Nanobody substitutions against a DUF5615 protein

One loop valine of the target, a DUF5615 domain-containing protein from Gemmatimonadales, touches all three binding loops (CDRs) of the starting nanobody. All structures and binding changes here are computed, not measured in a laboratory.

Target sequence: MRLLADENIPLATVRALRSAGHDVYSAAEANPGAADAVHIERAIREDRLLITFDRDFGELAVRGKERPEAGVLLLRFIPKAAAEVTDLLLALLARSDVKWQGHISIIDGVHVRQRPI

Starting nanobody: QVQLVESGGGSVQAGGSLRLSCVASGDISSILIFGWFRQAPGKEREGVAALNTRFGSTYYADSVKGRFTVSLDNAKNTVYLQMNSLKPEDTALYYCAATRLLVVIELDESAFDYWGQGTQVTVSA

Predicted structure:
Amino acid sequence: MRLLADENIPLATVRALRSAGHDVYSAAEANPGAADAVHIERAIREDRLLITFDRDFGELAVRGKERPEAGVLLLRFIPKAAAEVTDLLLALLARSDVKWQGHISIIDGVHVRQRPI
Amino acid sequence: QVQLVESGGGSVQAGGSLRLSCVASGDISSILIFGWFRQAPGKEREGVAALNTRFGSTYYADSVKGRFTVSLDNAKNTVYLQMNSLKPEDTALYYCAATRLLVVIELDESAFDYWGQGTQVTVSA
């Protein structure tokens, strides 16, 4: 999948997602310290699924005139290690029964809740 | 094959406490989420609490948050639901459920492959 990982997504997780065949743009690698709006605009322009820990960032992404149609993944749990983020995202993104496009998806470490953008 | 057996249900006055137990047996090493569901008379079954055994993450429905605690004793293969400050609206048949999925969508009961028979909780005013 085409993904945009915000600055708080571990680089080890980004590398694992790439090894699994995903096209990942990492804000931590490419544009550290850029405003949230810059990352949202890139996700829209490049049709990337936006992955973030930041609730305010996720909410901002769905309130604009242009919205990330590929979707938003909002991680709402506190990981103990980068491996937990990696394992969760690999398992979720391998699910063929989940439609990420057009949804904000909230993940709490147990379940995923989805709302239309 | 997984078997789940609930116990600890009963009758209690409002404000009281109960601890439900769910003993898991069989091929349980691949179980990743235990859930507690409840069904009040005339209502759909709803998810109440869940625990991810790999991450230790927990979930609680808003109606029970701060009052209920889910936990796991690995040595006994037992999942607990500690229910404090019980209210009449907590009256329901409580089910333990389990799945091999790492995460579930919308805490949907269809994601859970293994179910106990339920234990009744009755809270009187």
């Amino acid at each position: 999948m085409r993904l945009l990982a915000d600055e708080n997504i571990p680089l080890a997780t980004v590398r694992a997602l790439r090894s699994a065949g995903h096209d990942v743009y990492s804000a931590a690698e490419a544009n550290p310290g850029a405003a949230d709006a810059v990352h949202i605009e890139r996700a829209i322009r490049e049709d990337r699924l936006l992955i973030t820990f930041d609730r305010d960032f996720g909410e901002l992404a769905v309130r604009g005139k242009e919205r990330p149609e590929a979707g938003v993944l909002l991680l709402r749990f506190i990981p103990k290690a980068a491996a937990e983020v990696t394992d969760l995202l690999l398992a979720l993104l391998a699910r063929s029964d989940v439609k990420w496009q057009g949804h904000i998806s909230i993940i709490d470490g147990v379940h995923v809740r989805q709302r239309p953008i | 094959q997984v078997q789940l057996v609930e116990s600890g249900g009963g009758s209690v006055q409002a404000g009281g406490s109960l601890r439900l137990s769910c003993v898991a047996s069989g091929d349980i090493s691949s179980i990743l989420i235990f859930g507690w569901f409840r069904q009040a008379p005339g209502k759909e079954r709803e998810g109440v609490a869940a625990l991810n055994t790999r991450f230790g993450s927990t979930y609680y429905a808003d109606s029970v948050k701060g009052r209920f605690t889910v936990s796991l004793d690995n040595a006994k293969n037992t999942v607990y639901l500690q229910m404090n400050s019980l209210k009449p609206e907590d009256t329901a048949l409580y089910y333990c459920a389990a799945t091999r999925l790492l995460v579930v969508i919308e805490l949907d009961e269809s994601a859970f492959d293994y179910w106990g028979q339920g234990t009744q909780v009755t809270v009187s005013a």

Numbering runs sequentially along each chain, not by an antibody scheme. That valine is the target's Val110. The binder's CDR3 pairs backbone to backbone with it and with target Val112, while CDR2 and CDR3 both rest against the target helix bearing Glu84, Asp87 and Leu88. Each variant alters the working design, meaning the best binder so far.

1. Q: Which direction does binding move with isoleucine 33 to valine and isoleucine 105 to tyrosine? A: Sharply downward, by prediction, so neither is kept. Binder Ile33 rests on target Val110, and binder Ile105 on target Val98 and Val112. The variant cannot be placed reliably. Tyrosine may be too bulky here, but the two effects cannot be separated.

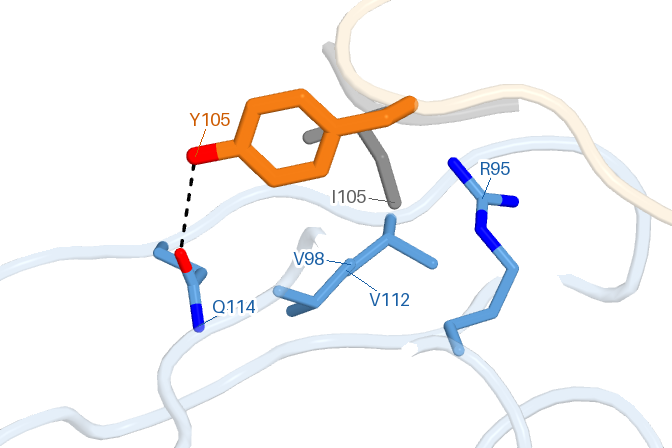
Isoleucine 105 to tyrosine, with the old side chain gray, the new one orange, and target Arg95, Val98, Val112 and Gln114 blue. Each close-up shows one of several predicted models, with close polar atoms joined by dashes; the text counts only contacts that most of the models share.

2. Q: How does the leucine 101 to glutamine variant fare against the target? A: It is predicted to fare better and becomes the working design. In CDR3, leucine only grazes target Arg95, whereas glutamine hydrogen-bonds to it. A polar amide probably suits this charged neighbour better than a hydrocarbon does.

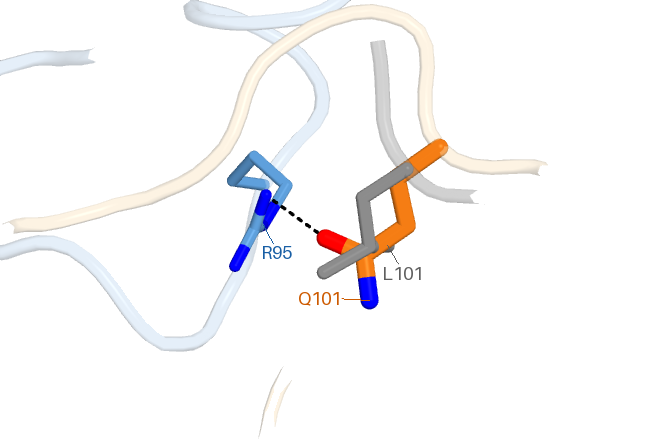
Leucine 101 to glutamine, beside target Arg95.

3. Q: Do serine 57 to proline and isoleucine 105 to aspartate make a weaker binder? A: Yes, a far weaker one in the prediction, and both are dropped. Binder Ser57 hydrogen-bonds to target Glu84 and touches target Gly109, while binder Ile105 lies against target Arg95, Val98 and Val112. No dependable complex emerges. Proline removes a hydroxyl and constrains CDR2, and aspartate brings charge to nonpolar valines, so either could be responsible.

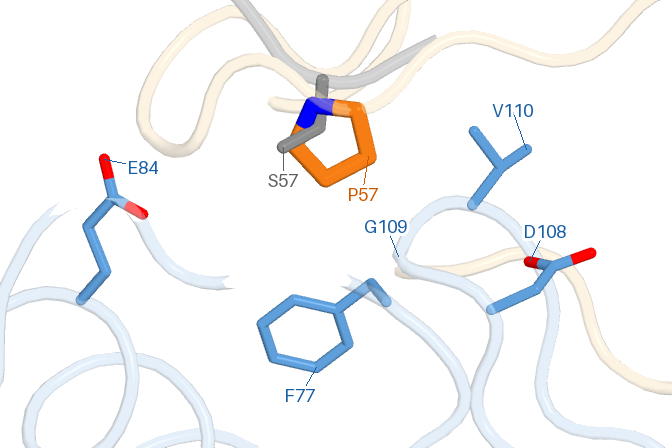
Serine 57 to proline, near target Phe77, Glu84 and Gly109.

4. Q: Which way does binding move with arginine 54 to tyrosine and valine 103 to isoleucine? A: Upward, as modelled, and both are carried forward. Binder Tyr54 replaces a salt bridge to target Asp87 with a hydrogen bond, and lies against both that residue and target Glu84. Binder Ile103 keeps valine's contacts, including target Leu88 and Leu92, and also reaches target Ile107 and Val112. Fuller packing at either position may outweigh the contacts lost by binder Ile33 and Leu102.

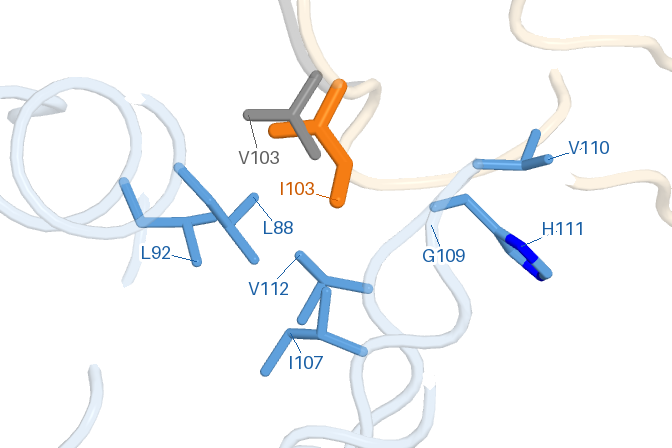
Valine 103 to isoleucine, among target Leu88, Leu92, Ile107 and Val112.

5. Q: How does isoleucine 105 to phenylalanine compare with the working design? A: Its predicted binding is worse, so isoleucine stays. The ring retains target Arg95, Val98 and Val112 and adds target Leu92 and Trp100, but binder Ile103 loses its backbone hydrogen bond to target Arg95. The extra bulk may nudge CDR3 out of position.

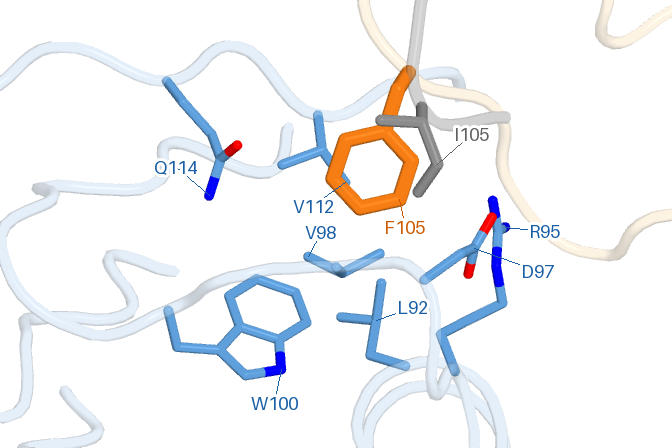
Isoleucine 105 to phenylalanine, with target Leu92, Arg95, Val98, Trp100 and Val112.

6. Q: Does phenylalanine 55 to valine weaken the binder? A: No, predicted binding is about equivalent, and the substitution is not adopted. Valine keeps the backbone hydrogen bond to target Lys80 and contact with target Glu84 and Leu88, but misses target Phe77 and Gly109. New contacts by binder Ile33 and Leu102 may compensate.

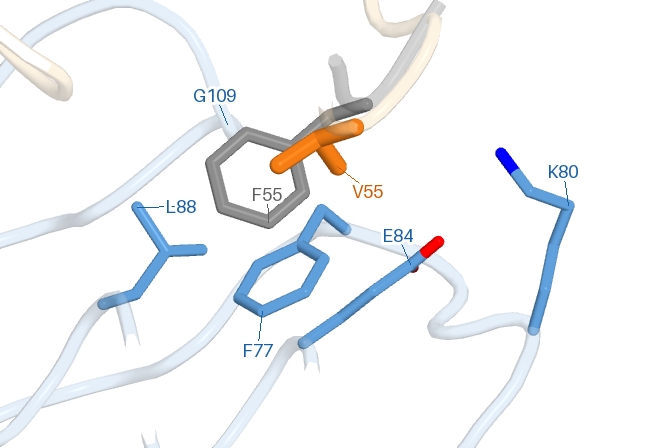
Phenylalanine 55 to valine, with target Phe77, Lys80, Glu84, Leu88 and Gly109.

7. Q: Where does binding go with tyrosine 59 to arginine? A: Steeply downward in the prediction, so tyrosine remains. This CDR2 ring sits against target Val110 and His111, and with arginine the binder finds no convincing placement. A flexible, charged chain is probably a poor replacement for a flat packing surface.

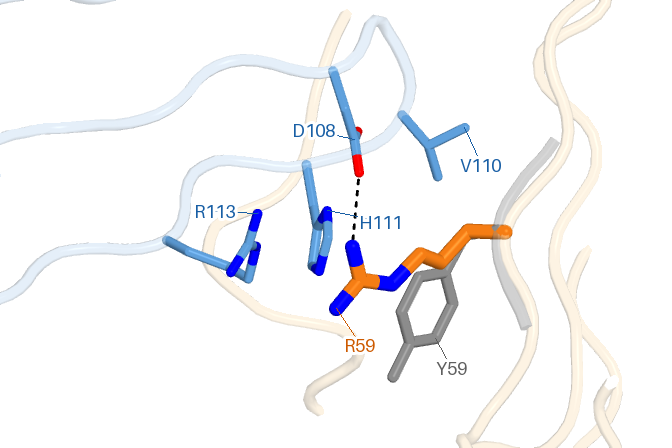
Tyrosine 59 to arginine, near target Asp108, Val110, His111 and Arg113.

8. Q: How does the phenylalanine 55 to leucine variant fare? A: Better, by computation, and it becomes the working design. Leucine gives up target Phe77 but holds target Glu84, Leu88 and Gly109, along with the backbone bond to target Lys80. Binder Leu102 also regains target Ala91. Leucine may fit more easily than a ring while reaching further than valine.

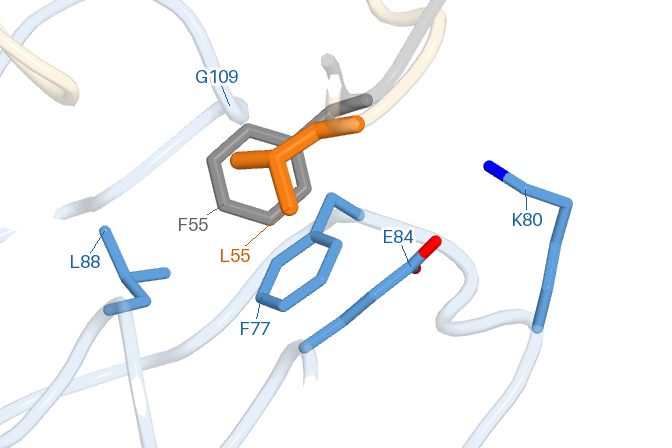
Phenylalanine 55 to leucine, with target Phe77, Lys80, Glu84, Leu88 and Gly109.

9. Q: Is the binder weaker with serine 57 to threonine and tyrosine 59 to phenylalanine? A: Not weaker, just about equivalent as modelled, and neither is kept. Threonine still touches target Gly109, adds a hydrogen bond to its backbone and reaches target Phe77. Phenylalanine covers target Val110 and His111 as tyrosine does, suggesting that the ring matters more than its hydroxyl, though the two substitutions could offset each other.

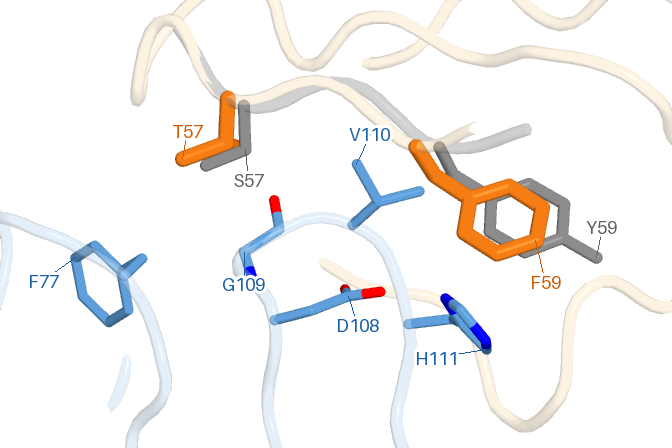
Serine 57 to threonine and tyrosine 59 to phenylalanine, beside target Phe77, Gly109, Val110 and His111.

10. Q: Which direction does binding move with arginine 100 to asparagine? A: Nowhere much; the prediction stays about flat, and arginine is retained. Neither residue makes lasting contact with the target from this CDR3 position, which probably explains the indifference. Binder Ile103 loses a contact with target Gly109 at no evident cost.

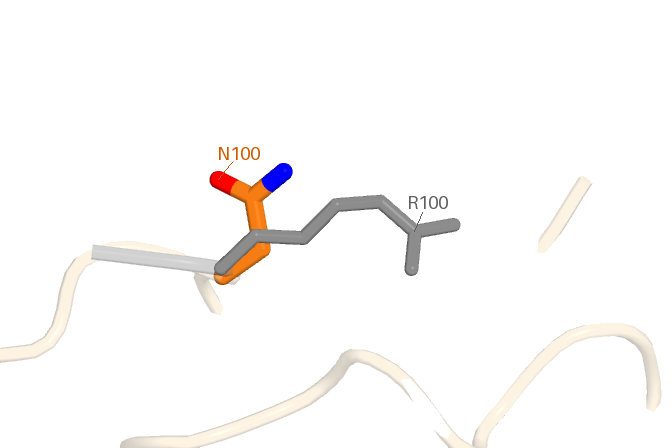
Arginine 100 to asparagine, with no target residue near enough to draw.

11. Q: How does the variant with isoleucine 33 to glutamate and leucine 102 to isoleucine fare? A: Far worse in predicted binding, and it is set aside. Binder Ile33 only brushes target Val110, while binder Leu102 leans on the target helix at Asp87 and Ala91. The variant has no trustworthy bound arrangement. Charge beside a valine, or branching nearer the CDR3 backbone, could be the cause.

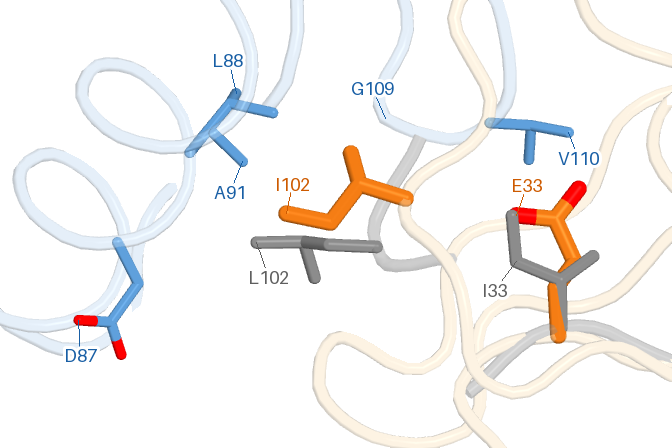
Leucine 102 to isoleucine and isoleucine 33 to glutamate, overlaid on the earlier design's pose, with target Asp87, Ala91 and Val110.

12. Q: Do leucine 107 to glycine and alanine 111 to glycine make a weaker binder? A: Not weaker; stronger, in fact, by prediction, and both join the working design. Binder Leu107 scarcely meets target Val110, and neither binder Ala111 nor either glycine holds a steady contact. Nearby, binder Glu106 gains packing against target His111 and Arg113, binder Val104 shifts from target His111 to Val110, and binder Ile105 loses target Val112. Glycine's flexibility may let CDR3 resettle, but the contacts do not clearly explain the gain or assign it to one substitution.

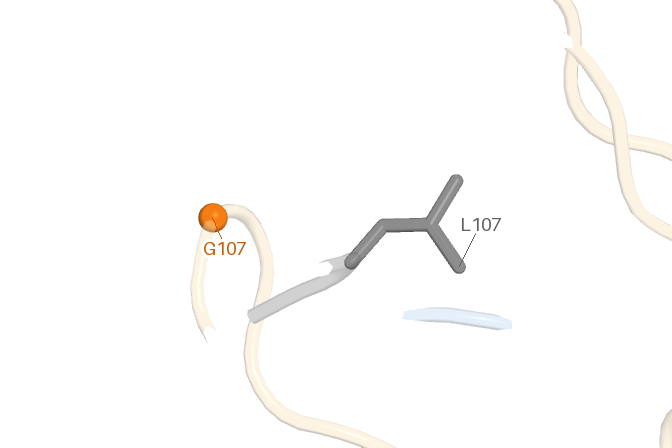
Leucine 107 to glycine, with the old binder overlaid on the new pose and no target residue near enough to draw.

13. Q: Which way does binding move with tyrosine 54 to lysine? A: Downward, as computed, so tyrosine stays. Lysine touches target Asp87 and forms a salt bridge with it, but loses target Glu84, and binder Leu55 loses its backbone bond to target Lys80. Although this patch is acidic, a broad ring that can hydrogen-bond seems to suit it better than a positive charge.

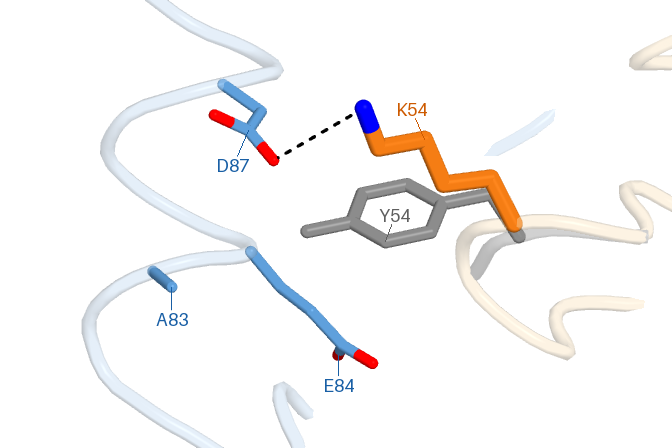
Tyrosine 54 to lysine, beside target Ala83, Glu84 and Asp87.

14. Q: How do tyrosine 54 to phenylalanine and valine 104 to tyrosine fare together? A: Far worse in the prediction, and neither is kept. The first removes the hydroxyl available to bond with target Asp87. The second puts a large ring where the binder's backbone pairs with target Val110 and Val112. Either might do the damage, and there is no reliable structure of the variant to consult.

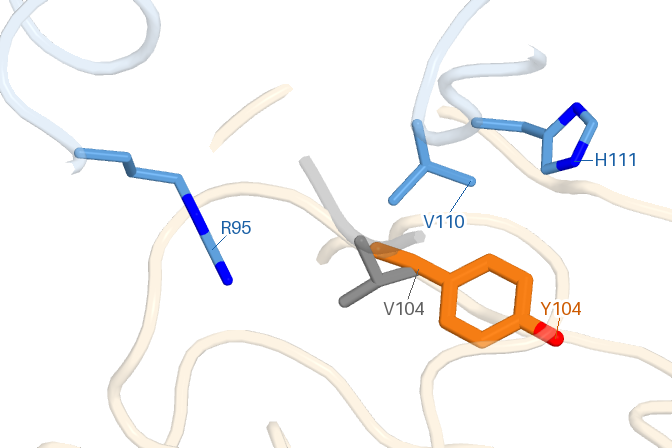
Valine 104 to tyrosine, near target Arg95, Val110 and His111.

15. Q: Does valine 104 to asparagine weaken the binder? A: Yes, predicted binding is much weaker, so valine remains. Binder Val104 rests against target Val110 and shares backbone hydrogen bonds with it and target Val112, whereas the variant yields no credible complex. Valine favors an extended strand, and polar asparagine, which does so less, may undo both pairing and packing.

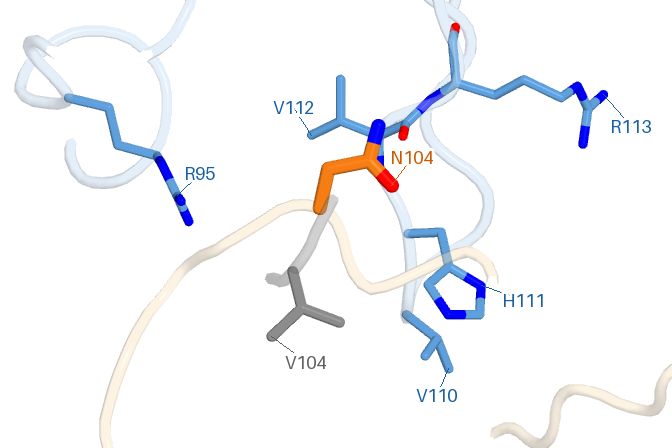
Valine 104 to asparagine, overlaid on the earlier design's pose, with target Val110, His111 and Val112.

16. Q: Where does binding go with leucine 102 to tyrosine? A: Downward, as modelled, and leucine is retained. Tyrosine still meets target Asp87 and Ala91 but loses target Leu88, while binder Val104 regains target His111. The rigid ring probably nestles against this helix less well than leucine.

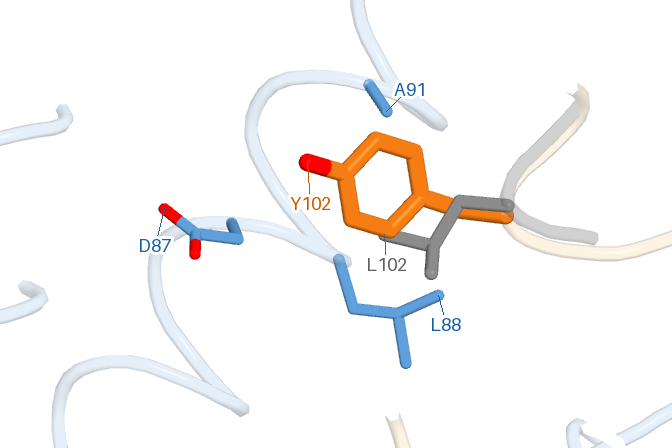
Leucine 102 to tyrosine, against target Asp87, Leu88 and Ala91.

17. Q: How does the variant with isoleucine 105 to phenylalanine and glutamate 106 to aspartate fare? A: It is predicted to fare far worse and is not adopted. Binder Ile105 touches target Val98, while binder Glu106 lies along target His111 and Arg113 and pairs with the backbone of target Val112. The variant's placement is too uncertain to read. Phenylalanine alone hurts an earlier design in variant 5, and the shorter aspartate may add to that cost, though it is never tested alone.

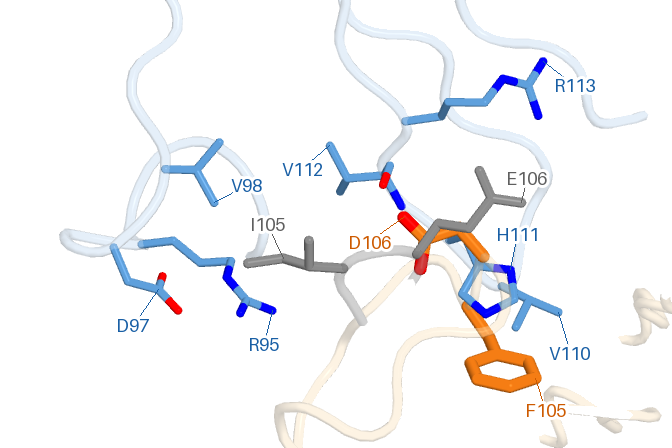
Glutamate 106 to aspartate and isoleucine 105 to phenylalanine, overlaid on the earlier design's pose, with target Val98, His111, Val112 and Arg113.

The best design overall is variant 12, with a confidently modelled interface and far better predicted binding than the start. It carries arginine 54 to tyrosine, phenylalanine 55 to leucine, leucine 101 to glutamine, valine 103 to isoleucine, leucine 107 to glycine and alanine 111 to glycine.

Final nanobody: QVQLVESGGGSVQAGGSLRLSCVASGDISSILIFGWFRQAPGKEREGVAALNTYLGSTYYADSVKGRFTVSLDNAKNTVYLQMNSLKPEDTALYYCAATRQLIVIEGDESGFDYWGQGTQVTVSA

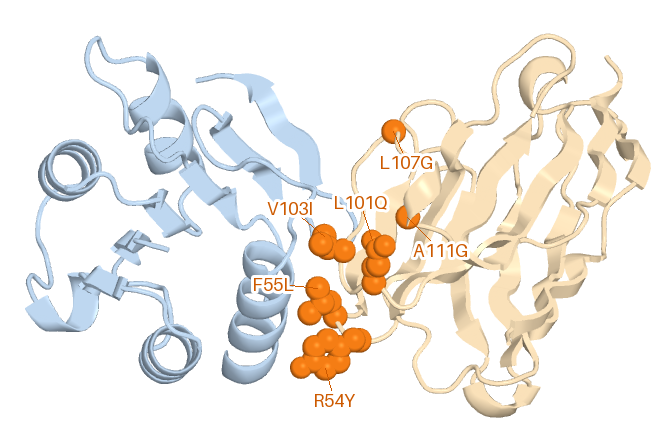
The whole final complex, with the target pale blue, the binder pale orange and side chains that differ from the start as orange spheres.

What does this target want from a binder? The predictions favor a CDR3 strand whose positions 104 and 106 pair with the target backbone at Val110 and Val112. They favor aliphatic side chains along it, namely binder Leu102, Ile103, Val104 and Ile105, flanked by a polar Gln101 for target Arg95 and binder Glu106 against target His111 and Arg113. Glycines at binder positions 107 and 111 help as a pair.

In the binder's CDR2, the predictions favor tyrosine at 54 against target Glu84 and Asp87, a medium-sized leucine at 55, and an aromatic ring at 59 over target Val110 and His111. Binder Asn52, never varied, and a small hydroxyl residue at 57 engage target Gly109.

The predictions disfavor rings at binder positions 102 and 105, asparagine at 104, lysine at 54 and arginine at 59. Acidic residues at 33 or 105, proline at 57, tyrosine at 104 and aspartate at 106 are also suspect, though each appears only alongside another substitution.